# Improving an Antibody Fv Against an XRE-Family Regulator, Round by Round

## The starting design

The target is an XRE family transcriptional regulator from Paenibacillaceae, or possibly one domain of it. Proteins of this family typically bind DNA through a helix-turn-helix fold.

Target sequence: MSLGSRIKELRLKRNFTQQDMADRLTMGRSNFGHIENDRVTPTSEDLQTLADILKTSTDYLLGRTDDPEQINSRNGIEDTPEIRAIQRAARNMSSNDQKKMLNMIKAAFEEAFSEDD

The binder is an antibody Fv, one heavy and one light variable domain.

Starting binder, heavy then light: VH: EVQLQESGPSLVKPSQTLSLTCSVTGDSITDDLWSWIRKFPGNKLEYMGYIFNSRNKNYHPSLKSRISITRDTSKNQHYLQLSSVTTEDTATYYCANGGRAYWGEGTLVTVSA VL: DIVLTQSPATLSVTPGDSVSLSCRASQSVDEFLHWYQQKSHESPRLLIKYRSALESGIPSRFSGSGSGTDFTLSINSVETEDFGMYFCQQNFGSTTTFGGGTKLEIK

Computed backbone of the complex, before any changes:
């Protein structure tokens, strides 16, 4: 499937009109239509926004995978009860508390992190 | 205005194949997804699946072994086939577009001996 | 499958009352929760898409709200044409599912 066809199928599955997508991308409906019809290649920024709106990955839209769903929501670390609990807690934390949590995790599990972390 | 109309037999015997047609007027079927939804006695709705094109279809997992959705763009129609029916398949069958803003009138199909 | 549980099953009200219908999802459906009305002998009618966006032509007395897994359809000052079945529907998961419905009936 082409980039435009993948966008169109997901848009229709998510109940979005072309106007709904254009509004969310802050562009004209005709411009969005050109993207869906493979007449215009979206910018890398627009492609990321498309993936976010359609709840998919840029890899799927670009044809690098046939799985339209995000890896983290099905088979990734986010699927475990422990990771979901950590994510919920982090959402309730300030930026300073998140940094504190990261430092504690690094200290306890040094082999899981690189120097660039 | 986009209009959808279901057609097909209202009575089907157990173990047979249920075959329904959705005729679309006012727009081309190549511009949307086309779905089948059924409503059981007791008001339960079940989304059966959709067709986007001949290579891109999606079916409810519980129906996957028995269902086929196809289309004929020259007739502007899409079709439902459900094989090996039982009395539990008795329902009102609707076709709808992907956004479900346009629905057919529905057709009651009764499965009985 | 993502299960949608609607409550109450039946809600009896007098025209002019304001009401709320509940839909609970077995897991998060993000914004992809939609509401339909179905009257006797009619096809379903889309009311609200994406949790809270009113479909074109739907009266403003209808509104949607919610977060996470809990969603609400509200009708401010019920009118006689509002009686019927109300269904929620999600299309976030790989399989689209509907709730069991709430019947809104005259008291």
């Amino acid at each position: 499937m082409s980039l435009g066809s993948r966008i169109k199928e997901l848009r229709l599955k998510r109940n979005f009109t072309q106007q709904d997508m254009a509004d969310r991308l802050t562009m004209g409906r005709s411009n969005f239509g050109h993207i869906e019809n493979d007449r215009v290649t979206p910018t890398s920024e627009d492609l990321q926004t498309l993936a976010d709106i359609l709840k998919t990955s840029t890899d799927y839209l670009l044809g690098r995978t046939d799985d339209p769903e995000q890896i983290n929501s099905r088979n990734g670390i986010e699927d475990t009860p422990e990771i979901r609990a950590i994510q919920r807690a982090a959402r309730n934390m300030s930026s300073n508390d998140q940094k504190k949590m990261l430092n504690m995790i690094k200290a306890a599990f040094e082999e899981a992190f690189s120097e660039d972390d | 205005e986009v209009q959808l109309q279901e057609s097909g037999p209202s009575l089907v015997k157990p173990s047979q194949t249920l075959s329904l047609t959705c005729s679309v007027t006012g727009d081309s079927i190549t511009d949307d997804l086309w779905s089948w939804i059924r409503k059981f006695p007791g008001n339960k709705l079940e989304y059966m699946g959709y067709i986007f094109n001949s290579r891109n279809k999606n079916y409810h997992p519980s129906l996957k072994s028995r269902i086929s959705i196809t289309r004929d763009t020259s007739k502007n129609q899409h079709y439902l086939q459900l094989s090996s029916v039982t009395t539990e398949d008795t329902a009102t069958y609707y076709c709808a577009n992907g956004g479900r803003a346009y629905w057919g009138e529905g057709t009651l199909v009764t499965v009985s001996a | 499958d993502i299960v949608l549980t609607q409550s109450p099953a039946t809600l009896s009200v007098t025209p002019g009352d304001s009401v709320s219908l509940s839909c609970r999802a077995s897991q998060s459906v993000d914004e992809f929760l939609h509401w339909y009305q179905q009257k006797s002998h009619e096809s379903p009618r889309l009311l609200i898409k994406y949790r809270s966006a009113l479909e074109s032509g739907i009266p403003s007395r209808f509104s949607g709200s919610g977060s996470g897994t809990d969603f609400t359809l509200s009708i401010n000052s019920v009118e006689t044409e509002d009686f019927g079945m109300y269904f929620c529907q999600q299309n976030f998961g790989s399989t689209t599912t509907f709730g069991g419905g709430t019947k809104l009936e005259i008291k």

Residues are numbered sequentially along each chain, so the numbers may differ from standard antibody schemes.

The structures were predicted, and the binding verdicts were computed from how those modelled interfaces scored; nothing was measured.

In the starting model, the two chains shared the target's surface. The heavy chain covered target Met1, Lys8, Glu9, Leu12 and Lys13, with Leu33, Tyr50 and Phe52 doing much of the packing. The light chain sat over target Arg14, Asn15, Phe16 and Lys55. There, light Phe32 packed, while light Asp30 and Glu31 formed salt bridges with target Lys55 and Arg24.

Each round edited the template, meaning the best design so far. An edit was carried forward only if the result was predicted to be better.

## CDR-L1 and the edge of CDR-H1

Round 1 paired heavy D31E with light E31H. With both swapped in, the design ended up a weaker binder by prediction, and the template stood. Heavy Asp31, in CDR-H1, had only grazed target Lys8 and Leu12, whereas light Glu31, in CDR-L1, had held a salt bridge with target Arg24. Neither replacement could be placed with confidence. Histidine is often uncharged, so it may be a poor partner for an arginine, but the paired edits leave each one's share unknown.

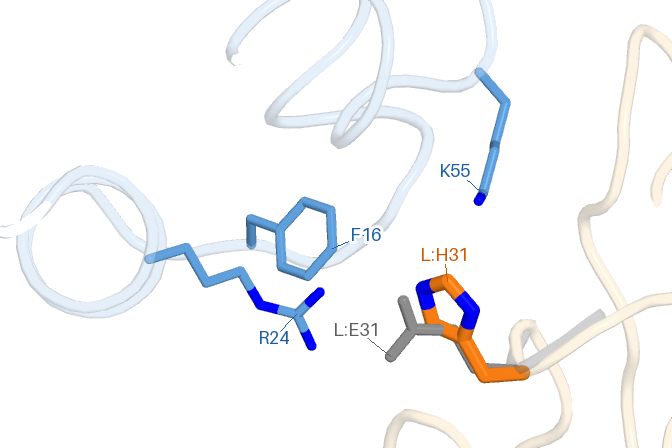
Light E31H laid onto the earlier design's pose, with the old side chain gray, the new one orange, and target Phe16, Arg24 and Lys55 blue. Each close-up shows one of several predicted models, with close polar atoms joined by dashes; the discussion ignores those that don't recur across predictions.

Round 2 made one edit in the same loop, light F32N. It likely made the design a much looser binder than the template, so it was dropped. Light Phe32 had packed against target Arg14, Phe16 and Lys55, and the model gave Asn32 no dependable position there. The probable reason is that a small polar side chain cannot replace the broad face of an aromatic ring.

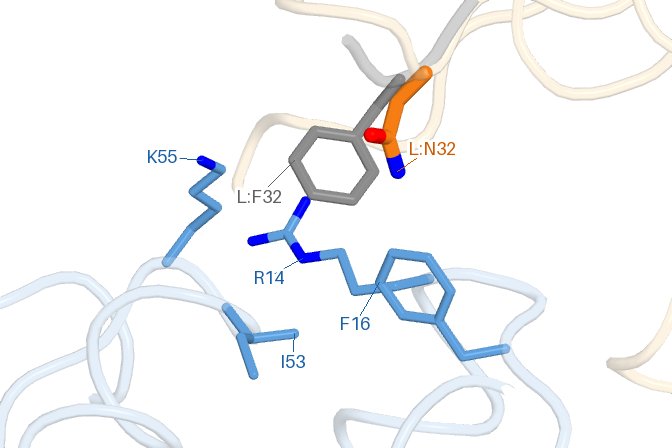
Light F32N beside target Arg14, Phe16, Ile53 and Lys55.

## The tip of CDR-H3

Round 3 tried heavy R100L. The predicted verdict was favorable, and Leu100 joined the template. The contacts alone would not have suggested this: heavy Arg100 had hydrogen-bonded with target Asn15, while Leu100 made no lasting contact with the target. One possible reason is charge, since target Lys13 and Arg14 are neighbors of Asn15 in the sequence and a positive arginine may have been unwelcome near them.

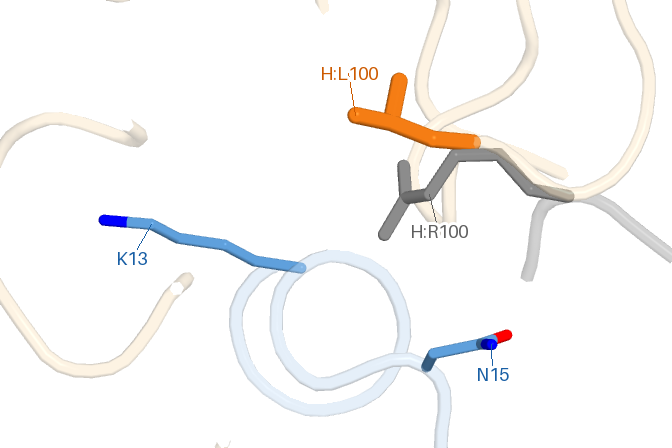
Heavy R100L beside target Lys13 and Asn15.

## CDR-H2 over the N-terminal helices

Round 4 turned to heavy F52Q, which was predicted to bind the target worse than the template and was set aside. In the template, heavy Phe52 packed on target Met1, Ser5, Lys8 and Glu9. Gln52 only skimmed the last three. A new hydrogen bond between light Ser94 and target Glu69 did not make up the difference. Glutamine is polar and lacks a ring, which likely cost the packing.

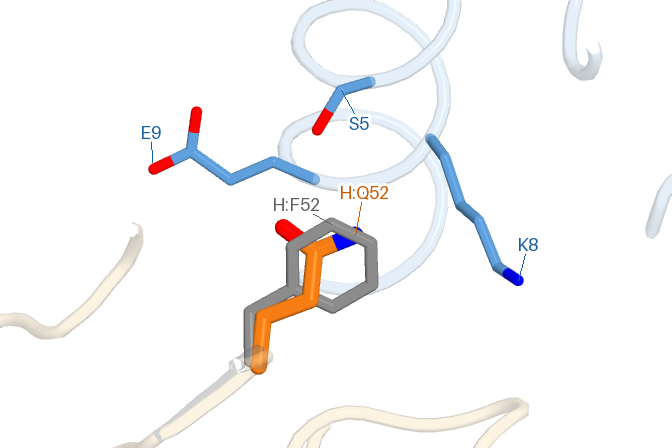
Heavy F52Q, with the old binder laid onto the new pose, beside target Ser5, Lys8 and Glu9.

Round 5 combined heavy D31I with heavy F52W. Once both were made, the modelled interaction with the target was undermined, and neither was kept. Ile31 still just grazed target Lys8 and Leu12, as Asp31 had. Trp52 stayed well packed, touching target Met1, Lys8, Glu9 and Leu12, though no longer Ser5. These contacts do not explain the drop. Losing the negative charge near Lys8 might have contributed, but the round cannot separate the two edits.

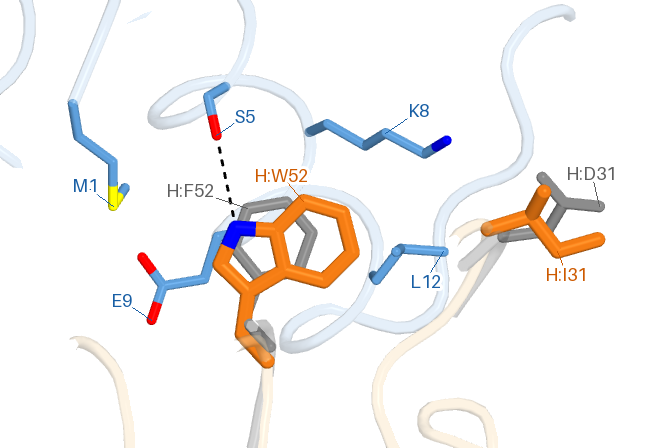
Heavy F52W and D31I beside target Met1, Ser5, Lys8, Glu9 and Leu12.

Round 6 moved along the loop to heavy N56S. This edit left the binder's predicted hold on the target tighter than the template's, so Ser56 was carried forward. Heavy Asn56 had packed on target Met1. Ser56 kept that contact and added a hydrogen bond with target Glu9. A compact hydroxyl side chain seems to suit this spot, where it can pair with an acidic neighbor.

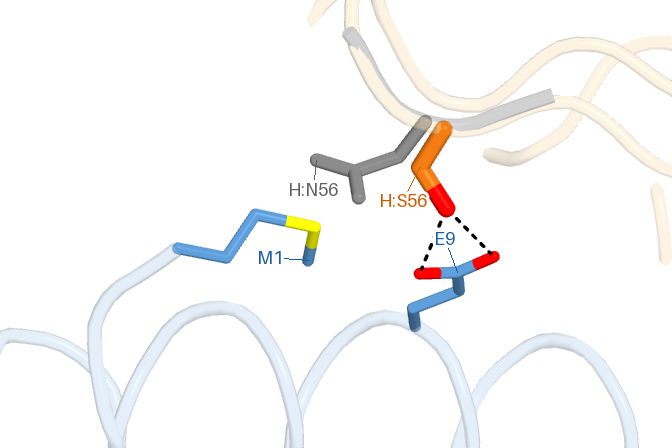
Heavy N56S beside target Met1 and Glu9.

## CDR-H1 and the end of CDR-L3

Round 7 tested heavy T30N. With it swapped in, the design was predicted to bind just like the template, which stayed unchanged. Thr30 lies in CDR-H1 at the margin of the interface, where it lightly touched target Lys8, and Asn30 did the same. Both side chains are polar and uncharged, and with so little contact at stake, a neutral result is unsurprising.

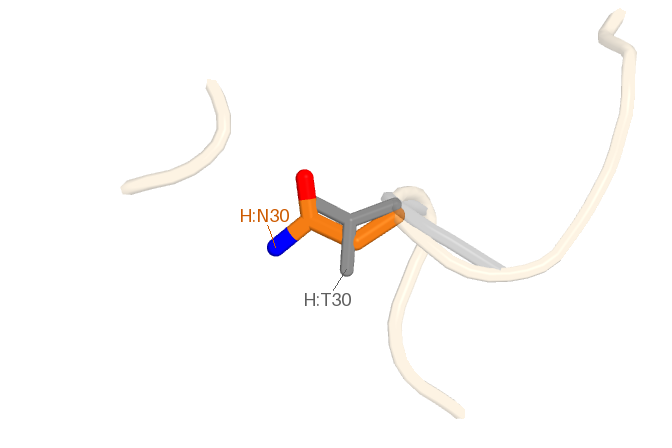
Heavy T30N, with the old binder laid onto the new pose; no target residue is close enough to be drawn.

Round 8 joined heavy L33A to light S94T. Together they likely made the design a looser binder than the template, and both were discarded. Heavy Leu33 had packed on target Glu9, Leu12 and Lys13, but Ala33 only brushed Leu12. At the end of CDR-L3, light Ser94 had packed on target Glu69, and Thr94 hydrogen-bonded with it instead. Heavy Phe52 also gained packing on Leu12. Alanine's smaller surface is a plausible cause of the loss, though this pair does not isolate it.

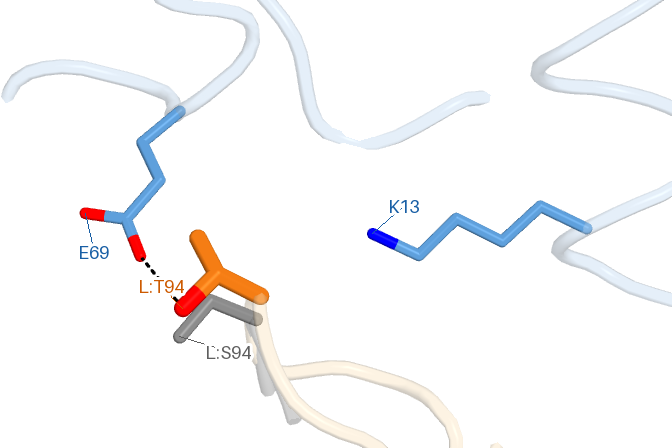
Light S94T beside target Lys13 and Glu69.

Round 9 paired heavy R55E with light S94I. The predicted verdict on the pair was favorable, and both entered the template. Heavy Arg55, in CDR-H2, had made no stable contact, whereas Glu55 packed on target Met1. Light Ile94 kept the packing on target Glu69, and its backbone hydrogen-bonded with target Lys13, as did the backbone of neighboring light Gly93. Isoleucine's larger nonpolar surface may have helped, but the gain belongs to the pair.

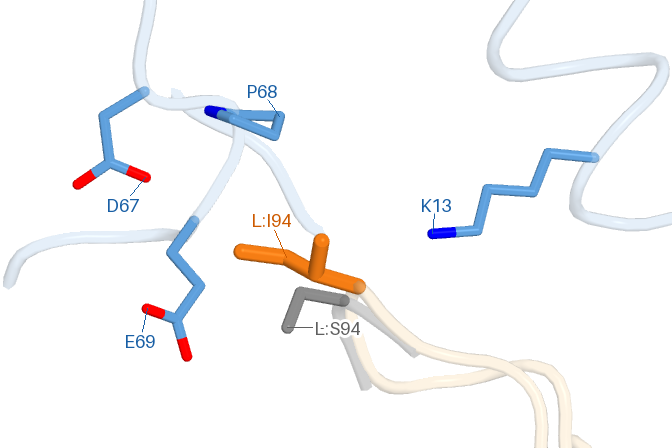
Light S94I, with the old binder laid onto the new pose, beside target Lys13, Asp67, Pro68 and Glu69.

## CDR-L3 and CDR-L1 around Arg14 and Lys55

Round 10 changed two neighbors in CDR-L3, light N91Y and light F92W. The double variant was predicted to bind the target far worse, so the template held. The side chain of light Asn91 had hydrogen-bonded with the backbone of target Lys13. Tyr91 lost that bond, though it packed on target Arg14 and kept the bond between its own backbone and Arg14. Trp92 retained the contacts of Phe92: a backbone hydrogen bond with Arg14 and packing on Lys55. Elsewhere, light Ile94 gained a backbone hydrogen bond with target Glu69, but the salt bridge between light Glu31 and target Arg24 disappeared. The added bulk may have disturbed the loop's fit; which edit mattered more is unknown.

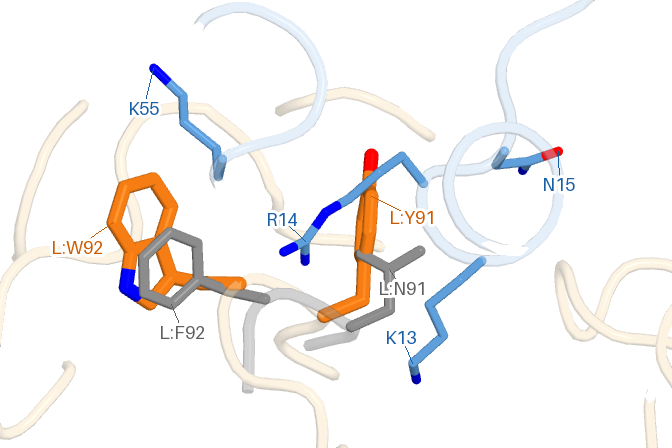
Light F92W and N91Y beside target Lys13, Arg14, Asn15 and Lys55.

Round 11 combined heavy D32I with light F32K. Once they were made, the predicted interaction was badly undermined, and neither survived. Heavy Asp32 had merely grazed target Leu12, while light Phe32 had packed on target Arg14, Phe16 and Lys55. Neither new side chain settled into a position the model could trust. Lysine would bring a positive charge toward Arg14 and Lys55, which likely repel it, although heavy D32I may also have contributed.

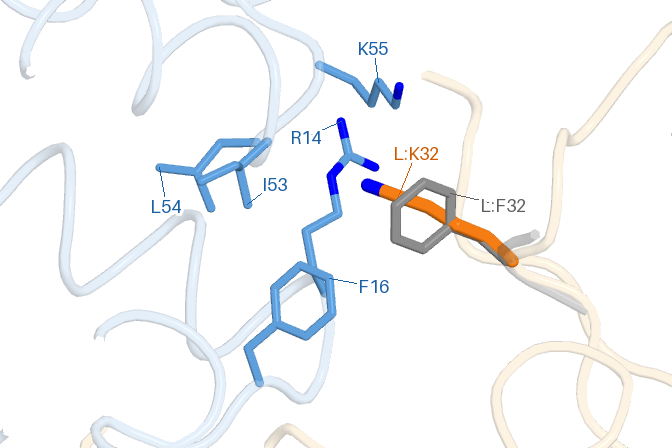
Light F32K laid onto the earlier design's pose, beside target Arg14, Phe16, Ile53, Leu54 and Lys55.

Round 12 made a single edit, light F92Y. It left the predicted hold on the target about as it was, and the template kept Phe92. Tyr92 reproduced both earlier contacts, the backbone hydrogen bond with target Arg14 and the packing on target Lys55. Heavy Glu55 lost its packing on target Met1, with no clear effect on the verdict. Tyrosine keeps the aromatic ring, which probably explains why the two were interchangeable.

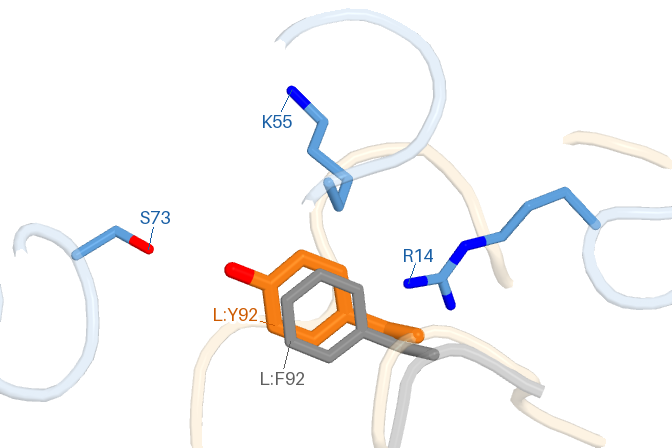
Light F92Y beside target Arg14, Lys55 and Ser73.

## CDR-H1 and CDR-H2 over Glu9 and Leu12

Round 13 made heavy L33A on its own. With it swapped in, the design ended up a far weaker binder by prediction, and Leu33 stayed. Leucine had packed on target Glu9, Leu12 and Lys13, and alanine barely reached Leu12. With no second edit involved, the predicted loss can be assigned to this position, most likely because alanine is too small to fill the space.

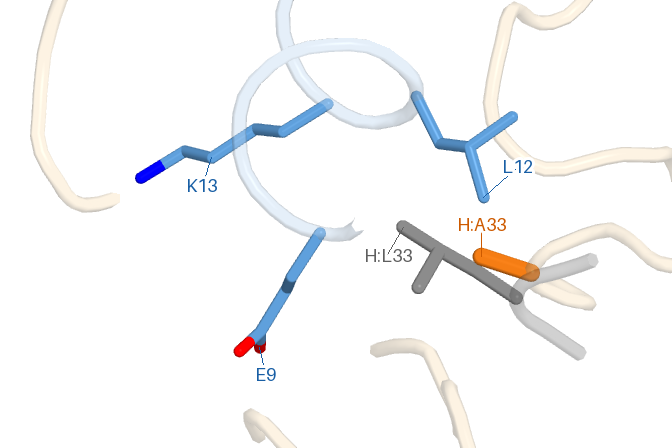
Heavy L33A beside target Glu9, Leu12 and Lys13.

Round 14 combined heavy F52I with light N91Q. The pair likely made the design a much looser binder than the template, and both were rejected. Heavy Phe52 had packed on target Met1, Ser5, Lys8 and Glu9. Light Asn91 had hydrogen-bonded with the backbone of target Lys13 and, through its own backbone, with target Arg14. The model was unsure of both replacements. Isoleucine lacks an aromatic face, which may have mattered, but the blame cannot be divided.

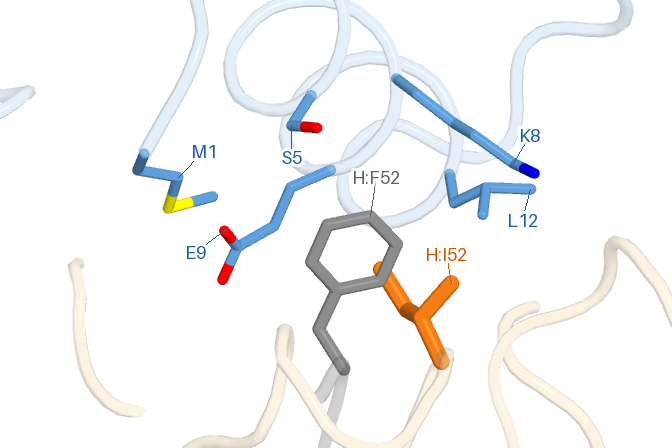
Heavy F52I beside target Met1, Ser5, Lys8, Glu9 and Leu12.

Round 15 returned to CDR-H1 with heavy L33W. The predicted verdict was strongly unfavorable, and the template remained. The leucine's packing on target Glu9, Leu12 and Lys13 gave way to a tryptophan with no reliable placement. Tryptophan is much larger than leucine, so crowding is a reasonable inference.

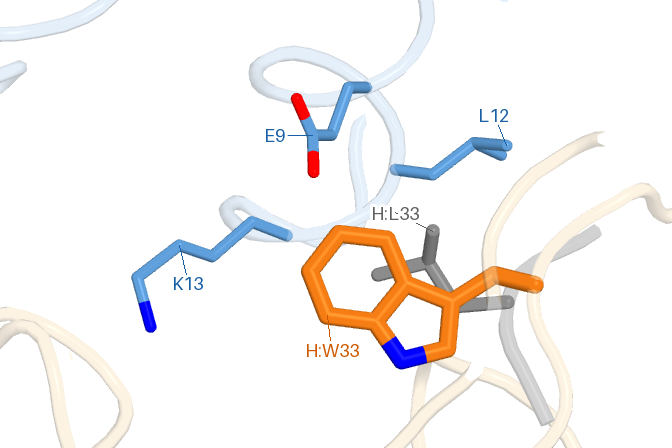
Heavy L33W beside target Glu9, Leu12 and Lys13.

Round 16 tried heavy F52E, which was predicted to bind the target far worse and was not kept. The packing of Phe52 on target Met1, Ser5, Lys8 and Glu9 was replaced by a glutamate that the model could not confidently position. A negative charge in place of a nonpolar ring, close to acidic Glu9, is a likely source of trouble.

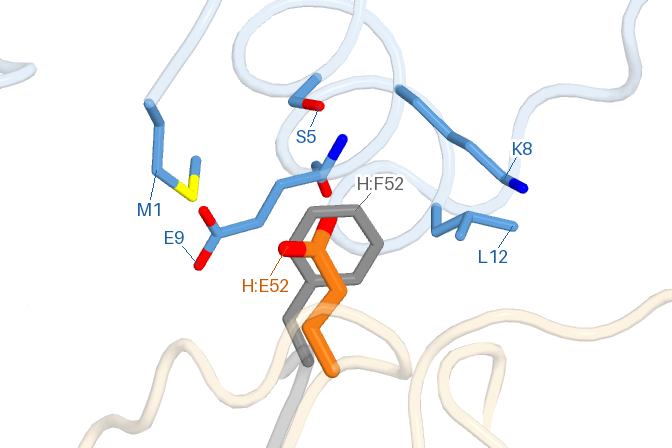
Heavy F52E laid onto the earlier design's pose, beside target Met1, Ser5, Lys8, Glu9 and Leu12.

## The acidic and aromatic side chains of CDR-L1

Round 17 paired heavy D32N with light D30E. Once both were made, the predicted interaction was preserved much as in the template, which did not change. Asn32 grazed target Leu12 just as Asp32 had, and Glu30 kept the salt bridge with target Lys55. The backbone of heavy Asp31 gained a hydrogen bond with target Lys8, while light Tyr50 lost its packing on target Asn15. Glutamate carries the same charge as aspartate, which probably accounts for the surviving salt bridge.

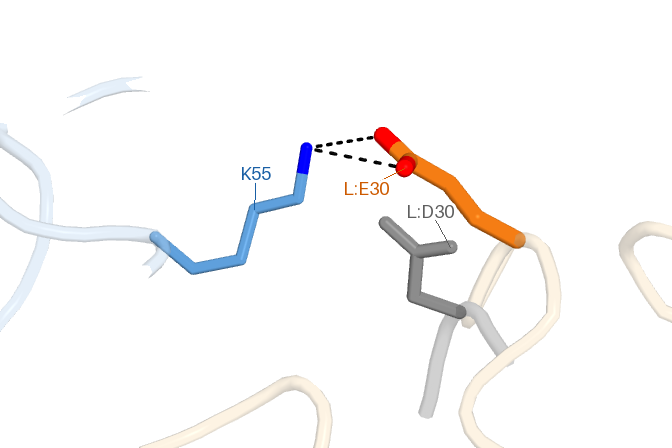
Light D30E beside target Lys55.

Round 18 combined light E31D with light F32Y. The pair left the predicted hold on the target tighter than the template's, and both edits were carried forward. Asp31 kept the salt bridge with target Arg24. Tyr32 still packed on target Arg14 and Lys55, lost contact with Phe16, and hydrogen-bonded through its side chain with the backbone of target Ile53.

Other contacts shifted too. Heavy Tyr47 packed on target Lys13, heavy Gly99 formed a backbone-to-backbone hydrogen bond with target Leu12, and light Asn91 packed on target Arg14. In exchange, light Tyr50 lost its contacts with target Asn15, and light Asn91 lost its bond with the backbone of Lys13. Tyrosine adds a hydroxyl while keeping the ring, which may explain part of the gain, but the two edits were never separated.

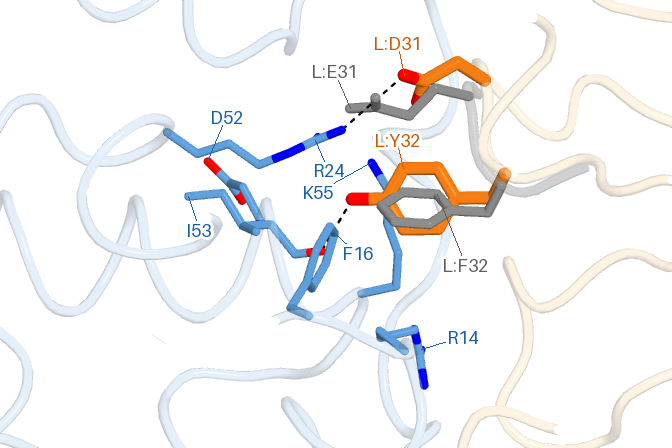
Light F32Y and E31D, with the old binder laid onto the new pose, beside target Arg14, Phe16, Arg24, Asp52, Ile53 and Lys55.

## The final design

The template after round 18 was the overall best, with a predicted interface far better than the starting design's. It carried heavy R55E, N56S and R100L, and light E31D, F32Y and S94I.

Final binder, heavy then light: VH: EVQLQESGPSLVKPSQTLSLTCSVTGDSITDDLWSWIRKFPGNKLEYMGYIFNSESKNYHPSLKSRISITRDTSKNQHYLQLSSVTTEDTATYYCANGGLAYWGEGTLVTVSA VL: DIVLTQSPATLSVTPGDSVSLSCRASQSVDDYLHWYQQKSHESPRLLIKYRSALESGIPSRFSGSGSGTDFTLSINSVETEDFGMYFCQQNFGITTTFGGGTKLEIK

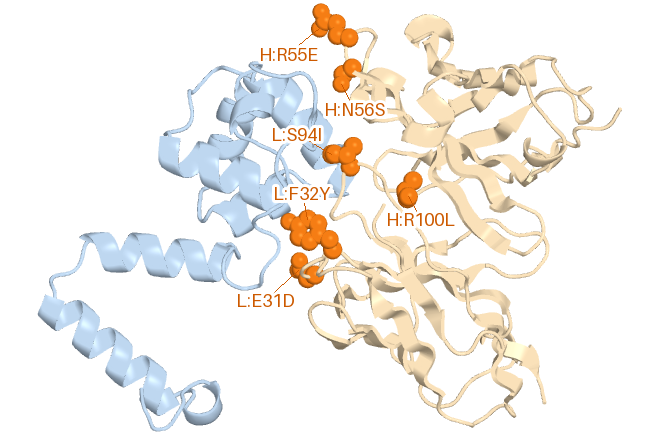
The whole final complex, with the target pale blue, the binder pale orange, and the side chains that differ from the start shown as orange spheres.

## What this target wants from a binder

On the heavy chain, the predictions favor a mid-sized nonpolar side chain at position 33, over target Glu9, Leu12 and Lys13. Leucine served well, while alanine and tryptophan each failed badly alone. Position 52 favors phenylalanine over Met1, Ser5, Lys8 and Glu9. Glutamine and glutamate both lost as single edits; tryptophan and isoleucine also lost, but only alongside other changes. Serine suits position 56, near Met1 and Glu9, and leucine is preferred to arginine at position 100, though the contacts do not show why.

On the light chain, position 32 needs an aromatic ring near Arg14 and Lys55. Asparagine failed alone and lysine failed in a pair, while tyrosine arrived in a successful one. Acidic side chains at positions 30 and 31 match Lys55 and Arg24, with aspartate and glutamate both able to form these salt bridges. Position 92 accepts phenylalanine or tyrosine. Asparagine is the safer choice at position 91, since both replacements lost, though always with a partner edit.

Glutamate at heavy 55 and isoleucine at light 94 are favored together, with their separate value unknown. The edge of CDR-H1 offers less: heavy T30N changed little, as did heavy D32N beside light D30E. Above all, the predictions advise against giving up the packing at heavy 33, heavy 52 and light 32, or placing a positive charge at light 32, beside the target's own basic residues.